Designing a minibinder against a Bacillaceae STAS domain protein

This site on a STAS domain-containing protein from Bacillaceae mixes nonpolar side chains with polar groups, a positive charge and exposed loop backbone. A binder must cover the surface while compensating for the water it strips away.

Target sequence: MAKIENMTDNGGYVIDVKVTSKTVYMNVVGAFTPDQADKFHQDYEKQIGSISTIDYVLQVDCKDMKVINQEMTPKLTQSFELYKKSGFKKIEFLINNNVVIKMQLNRIAKTVDLPNYEIIGA

Starting binder, 68 residues: NLSPKEEEKETERGLMKFLREVMAKMRAKGYEGKSLEEGVDEYIKNNISIGPDDLKLIRKVLKKLLAQ

Folding the sequences together gives this model.
Amino acid sequence: MAKIENMTDNGGYVIDVKVTSKTVYMNVVGAFTPDQADKFHQDYEKQIGSISTIDYVLQVDCKDMKVINQEMTPKLTQSFELYKKSGFKKIEFLINNNVVIKMQLNRIAKTVDLPNYEIIGA
Amino acid sequence: NLSPKEEEKETERGLMKFLREVMAKMRAKGYEGKSLEEGVDEYIKNNISIGPDDLKLIRKVLKKLLAQ
Repeated sequence: MAKIENMTDNGGYVIDVKVTSKTVYMNVVGAFTPDQADKFHQDYEKQIGSISTIDYVLQVDCKDMKVINQEMTPKLTQSFELYKKSGFKKIEFLINNNVVIKMQLNRIAKTVDLPNYEIIGA
Repeated sequence: NLSPKEEEKETERGLMKFLREVMAKMRAKGYEGKSLEEGVDEYIKNNISIGPDDLKLIRKVLKKLLAQ
């Protein structure tokens, strides 16, 4: 399966389905515009639509993600709702020990009652 | 593994690093006749999505940082 890459100067994403390791690797960089968030959701659904997600770990690499402003919180919440709906075996958020990012991710995860997630510092 | 007390210290260090970055932003752009503390607080409230319990902790750490 081909990976999806959509990078701009402000930020972007990679969605890479690794069949051999049963991992969906996503890299989220910088800050999304609302249009980029909508495109991300479309590309996410496209990429996971052909796999049995119960067998896969979702890795969301947030190491280069900027802190989330209030305007973009609904879009990130929508992303977490999609992760929950997808039914992955486990969801891993990778961060650079950025405490504010960790607080933001935990808050949204608890808001949507996201199952089987862990935030991993590196 | 970090103990609860060690985790609290690491959280405080991380918040101090974040607050120093916001303080640098406020010094560079100005804080419109407010104190630095007020400028930082307003920036966080208006620009950063954060919950009320986390905001309370950030304010506590900000006061500690400014007292040094």

All structures and shifts in binding described here come from computation, with no experimental check.

Initially, binder Leu15 and Phe18 cover target Val99, Val100 and Met103, and binder Ile50 and Asp54 also lean on Met103. Binder Ile48 meets target Val67, while binder Ser49 hydrogen-bonds to target Ile68, Thr73 and Gln104. Each round modifies the working design, the best so far.

Round 1. What do K45R in helix 2 and L57I and I58Y in helix 3 do?

Prediction: They are expected to enhance affinity and are kept. Ile57 and Tyr58 settle against target Met103, which their predecessors hardly reached, as binder Ile50 leaves it. Hydrogen bonding to target Gln70 passes from binder position 45 to the backbone of Asn47. Better burial of the methionine may help, but no substitution is isolated.

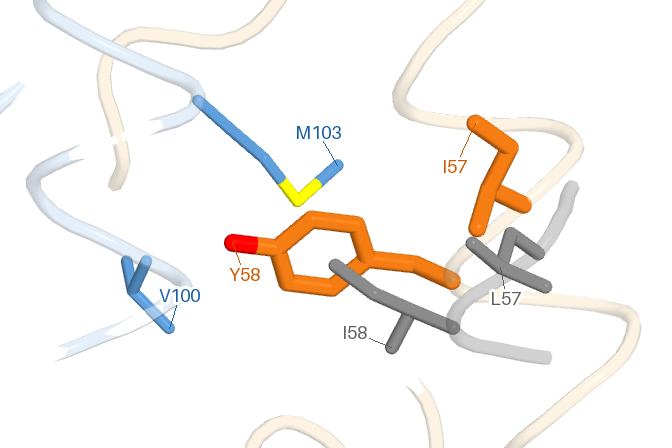
L57I and I58Y beside target Val100 and Met103, with old side chains gray, new ones orange and target residues blue. Each close-up shows one of several predicted models, with close polar atoms joined by dashes; the text counts only contacts that most of the models share.

Round 2. How does D54N in helix 3 fare?

Prediction: It is computed to be strongly unfavorable. Asp54 rested on target Met103, whereas the variant cannot be placed reliably. Asparagine is similar in size but neutral, suggesting that the charge matters.

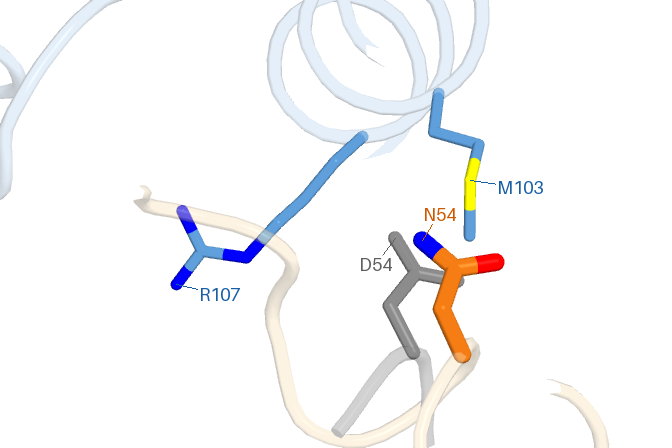
D54N with target Met103 and Arg107.

Round 3. What about D54E at the same position?

Prediction: The predicted effect is positive, and Glu54 joins the working design. It retains the contact with target Met103 and reaches target Arg107, lying against it in a salt bridge. Binder Ser49 gains a backbone hydrogen bond to that arginine. The extra methylene probably positions the acid better.

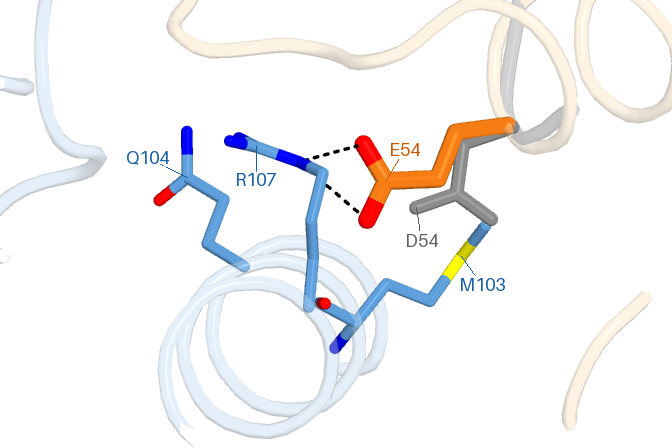
D54E with target Met103, Gln104 and Arg107.

Round 4. What follows from L15I and M16K in helix 1, with P52E in helix 3?

Prediction: Predicted binding is weaker, so the set is dropped. Leu15 touched target Val99 and Met103; Ile15 keeps only Met103, from which binder Ile57 withdraws. Positions 16 and 52 have no lasting target contact before or after. Thinner nonpolar coverage may be responsible.

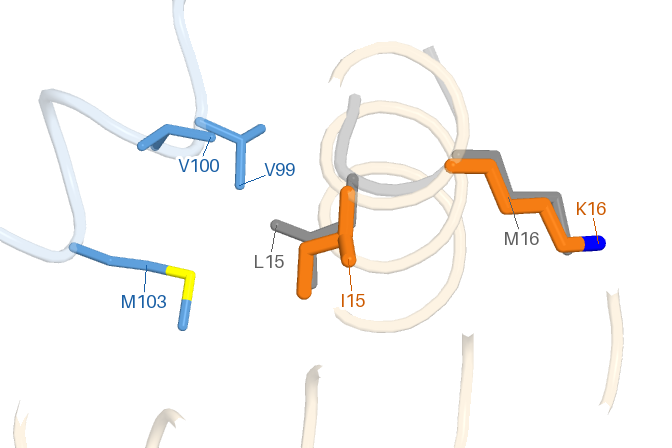
L15I and M16K with target Val99, Val100 and Met103.

Round 5. What if L15I comes with I50S in the binder's loop?

Prediction: This pair is computed to be favorable and is carried forward. Here Ile15 holds both target Val99 and Met103, although binder Ile57 again loosens. Ile50 grazed target Gln70 and Arg107; Ser50 grazes only Arg107. The contacts do not explain the gain, though a small polar residue may suit this loop position.

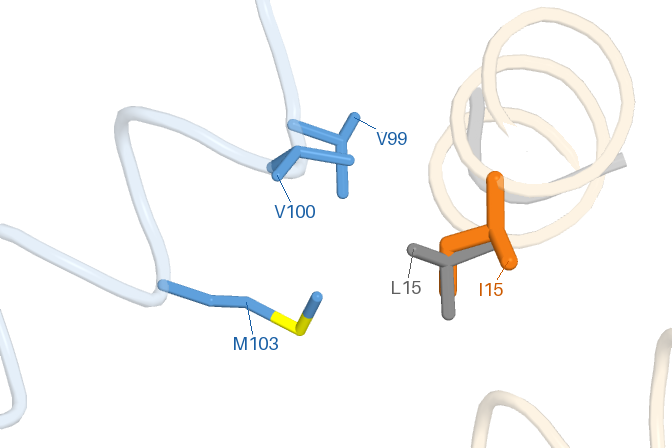
L15I with target Val99, Val100 and Met103.

Round 6. How do R45G in helix 2 and I57L in helix 3 compare?

Prediction: Predicted binding is essentially unchanged, and the working design stands. Gly45 gives up a faint contact with target Gln70, and either side chain at 57 only brushes target Met103. Neither position seems to contribute much now.

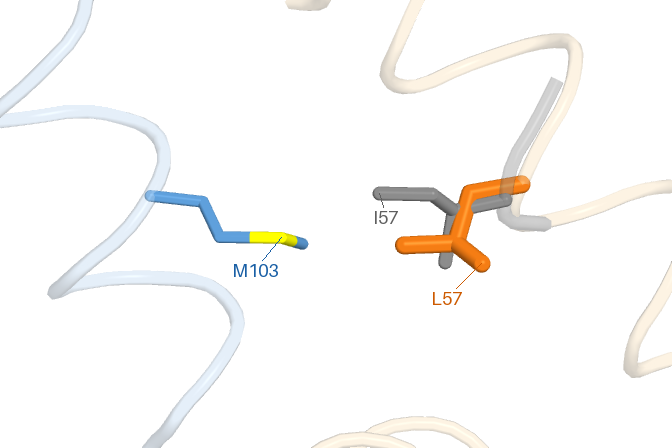
I57L with target Met103.

Round 7. What is the effect of E10D in helix 1 and I48T in the loop?

Prediction: They are expected to reduce affinity greatly. Ile48 sat firmly on target Val67, whereas the smaller, polar Thr48 merely skims it and nearby residues. Position 10 trades a marginal contact with target Val99 for one with Asn97. Lost packing at 48 is the likelier cause, though it is not tested alone.

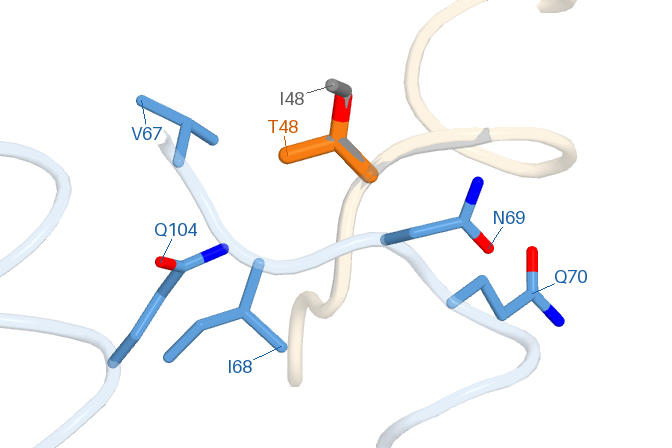
I48T with target Val67, Ile68, Asn69, Gln70 and Gln104.

Round 8. What happens with R45L and N47G in helix 2, plus E54V in helix 3?

Prediction: The predicted effect is strongly negative, and no dependable complex emerges. Valine cannot replace Glu54's salt bridge to target Arg107, and glycine may loosen the backbone that bonded to target Gln70. Their shares cannot be separated.

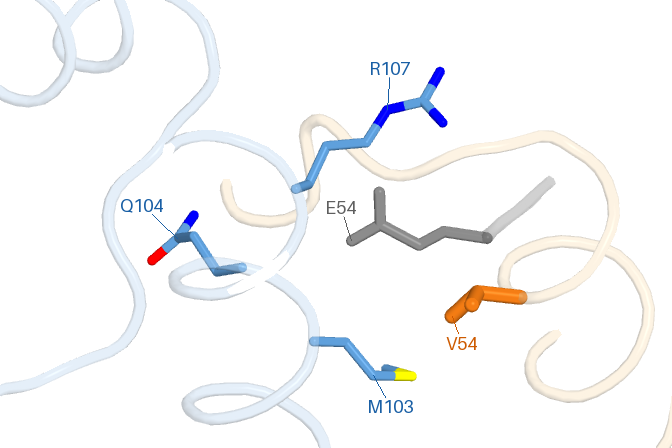
E54V with target Met103, Gln104 and Arg107.

Round 9. How does the binder respond to T11L in helix 1 and S50Y in the loop?

Prediction: Predicted binding is much weaker. Leu11 contacts target Val99 as Thr11 did, but binder Ile15 loses its hold there. Tyr50, like serine, hardly engages the target. Added bulk may disturb the fit, outweighing a new backbone hydrogen bond between binder Arg45 and target Gln70.

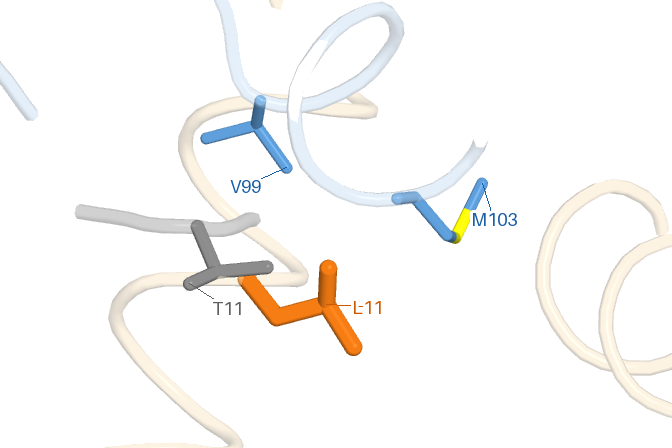
T11L with target Val99 and Met103.

Round 10. What do N47D in helix 2 and E54H in helix 3 bring?

Prediction: They are computed to be highly unfavorable. Asp47 preserves the backbone bond to target Gln70. His54 still lies against target Met103 and Arg107, but the salt bridge disappears, as does binder Ser49's hydrogen bonding to Arg107. Binder Ile15 also leaves target Val99. Packing by a mostly neutral histidine apparently cannot replace the acid.

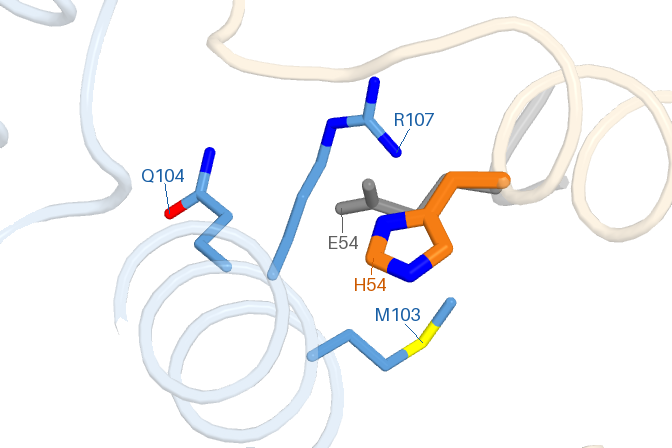
E54H with target Met103, Gln104 and Arg107.

Round 11. Where do F18A in helix 1 and N46G in helix 2 lead?

Prediction: A large reduction in affinity is expected. Phe18 covered target Val100, which alanine scarcely reaches. Position 46 stays peripheral, yet binder Asn47 loses its backbone bond to target Gln70, and binder Ile15 slips off target Val99. Both the missing ring and a more flexible helix could contribute.

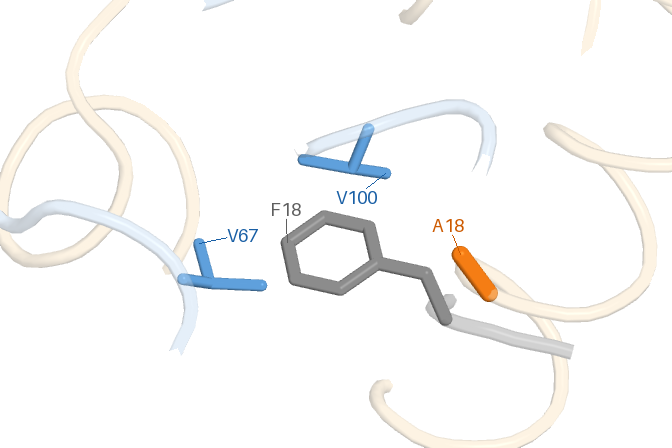
F18A with target Val67 and Val100.

Round 12. What does the reversal E54D do alone?

Prediction: Its predicted effect is negative. Asp54 keeps the contact with target Met103 and even the salt bridge to target Arg107, but no longer nestles against the arginine, and binder Ser49 loses its backbone bond there. Length therefore seems to matter alongside charge.

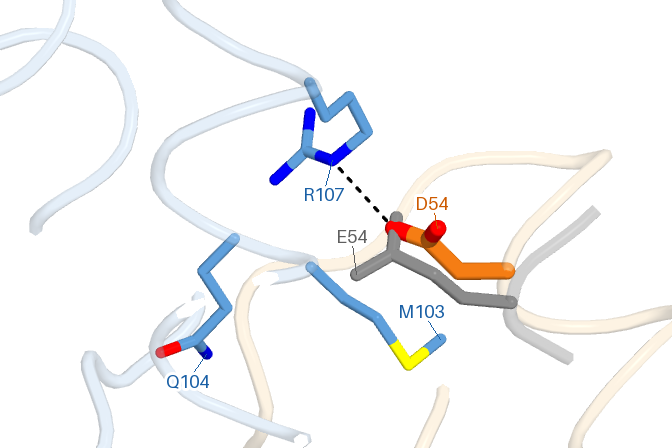
E54D with target Met103, Gln104 and Arg107.

Round 13. How do I15V and F18Q in helix 1 fare with N47R in helix 2?

Prediction: Predicted binding is far weaker, with no trustworthy bound arrangement. Shortening Ile15 and making position 18 polar plausibly uncovers target Val99, Val100 and Met103. Arg47 might also upset the backbone pairing with target Gln70.

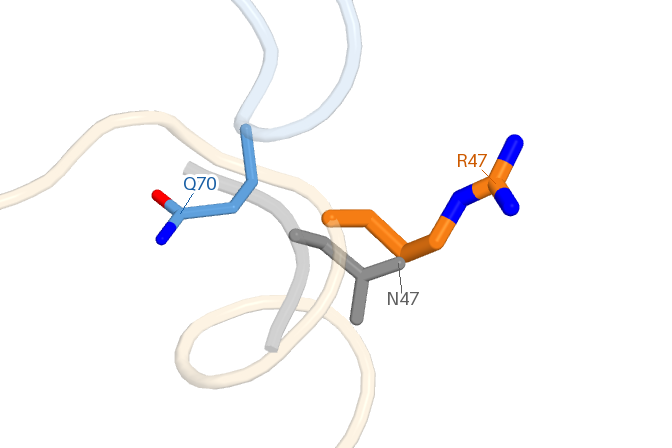
N47R with target Gln70.

Round 14. What comes of L36N in helix 2 with I57A and V61T in helix 3?

Prediction: The computed effect is roughly neutral, and none is adopted. Positions 36 and 61 remain off the interface, and Ala57 sheds only a glancing contact with target Met103. Binder Ile15 loses target Val99 here too, so that loss alone probably cannot explain earlier setbacks.

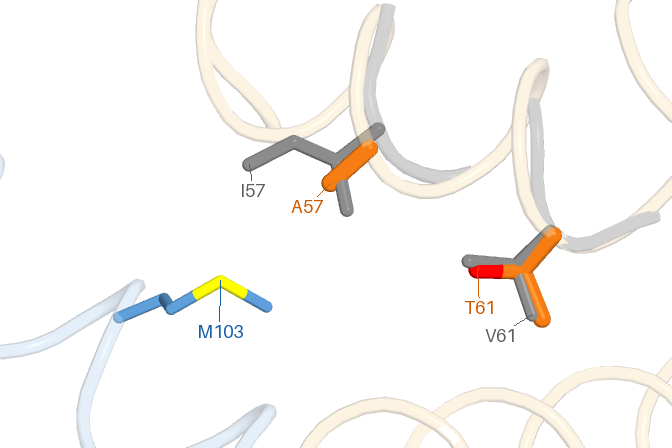
I57A and V61T with target Met103.

Round 15. What does R45I in helix 2 do?

Prediction: Affinity is expected to stay about level, and Arg45 remains. Both side chains only skim target Gln70, consistent with a tolerant position at the rim.

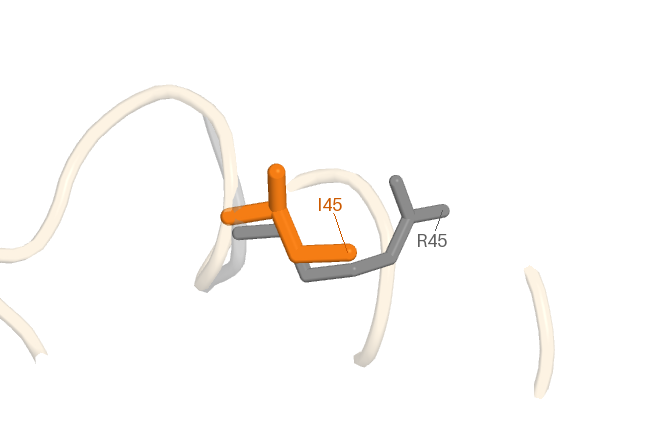
R45I, with no target residue near enough to draw.

Round 16. What results from pairing E54D with Y58I in helix 3?

Prediction: The pair is computed to be very unfavorable, and its placement is uncertain. Glu54 and Tyr58 both lay on target Met103. Since E54D alone cost less, the broad tyrosine ring appears valuable, at least when the acid is short.

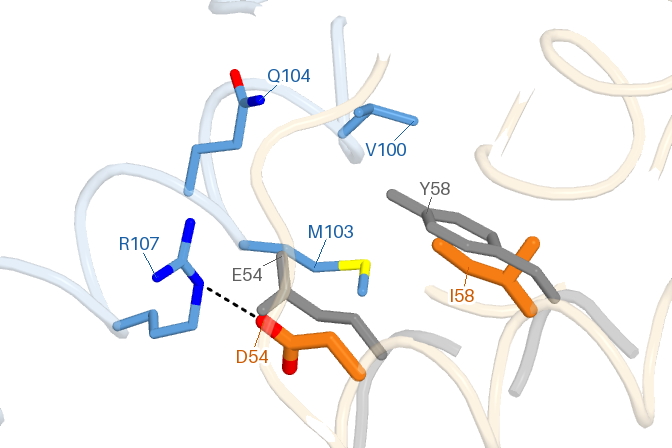
E54D and Y58I with target Val100, Met103, Gln104 and Arg107.

Round 17. What about I48H and S50E in the loop, with E54W in helix 3?

Prediction: They are expected to reduce affinity sharply, and no convincing complex is found. Histidine may suit target Val67 less well than Ile48 did, and tryptophan cannot form Glu54's salt bridge to target Arg107. An acid at 50 evidently does not compensate.

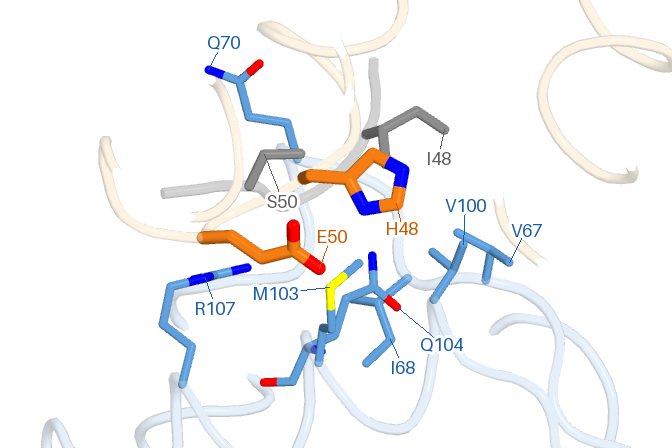
I48H and S50E laid onto the earlier design's pose, with target Val67, Ile68, Gln70, Val100, Met103, Gln104 and Arg107.

The best design overall comes from round 5 and carries L15I, K45R, I50S, D54E, L57I and I58Y. Its predicted binding is far stronger than that of the starting binder, and its interface is modelled with confidence.

Final sequence: NLSPKEEEKETERGIMKFLREVMAKMRAKGYEGKSLEEGVDEYIRNNISSGPDELKIYRKVLKKLLAQ

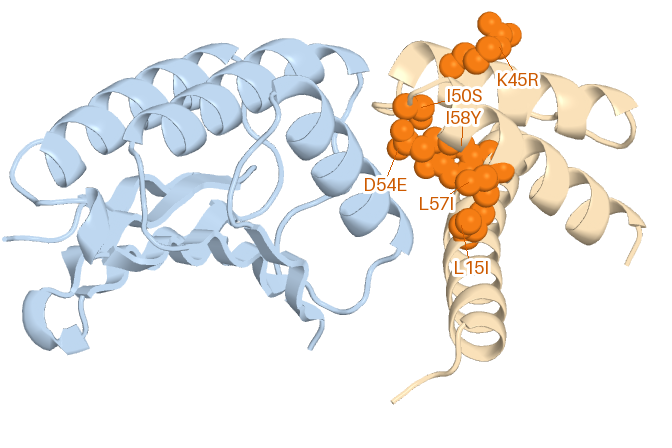
The final complex, with the target pale blue, the binder pale orange and side chains that differ from the start as orange spheres.

The predictions favor nonpolar cover for the target's helical patch: binder Thr11 and Ile15 over Val99, Phe18 over Val100, and Ile15 and Tyr58 around Met103. The clearest preference is for glutamate at binder position 54, which both lies along target Arg107 and pairs with its charge.

Along the target's loop and the adjoining helix, they favor hydrophobic binder Ile48 against Val67, with backbone hydrogen bonds from binder Asn47 to Gln70 and Ser49 to Ile68. That small, polar serine also bonds to target Thr73, Gln104 and Arg107. Binder positions 45 and 57 appear tolerant. The predictions argue against a shorter or uncharged residue at 54 and, less certainly because the substitutions came in groups, against polar residues at 48, losing the rings at 18 or 58, added bulk at 11 and 50, and glycine at 46 or 47.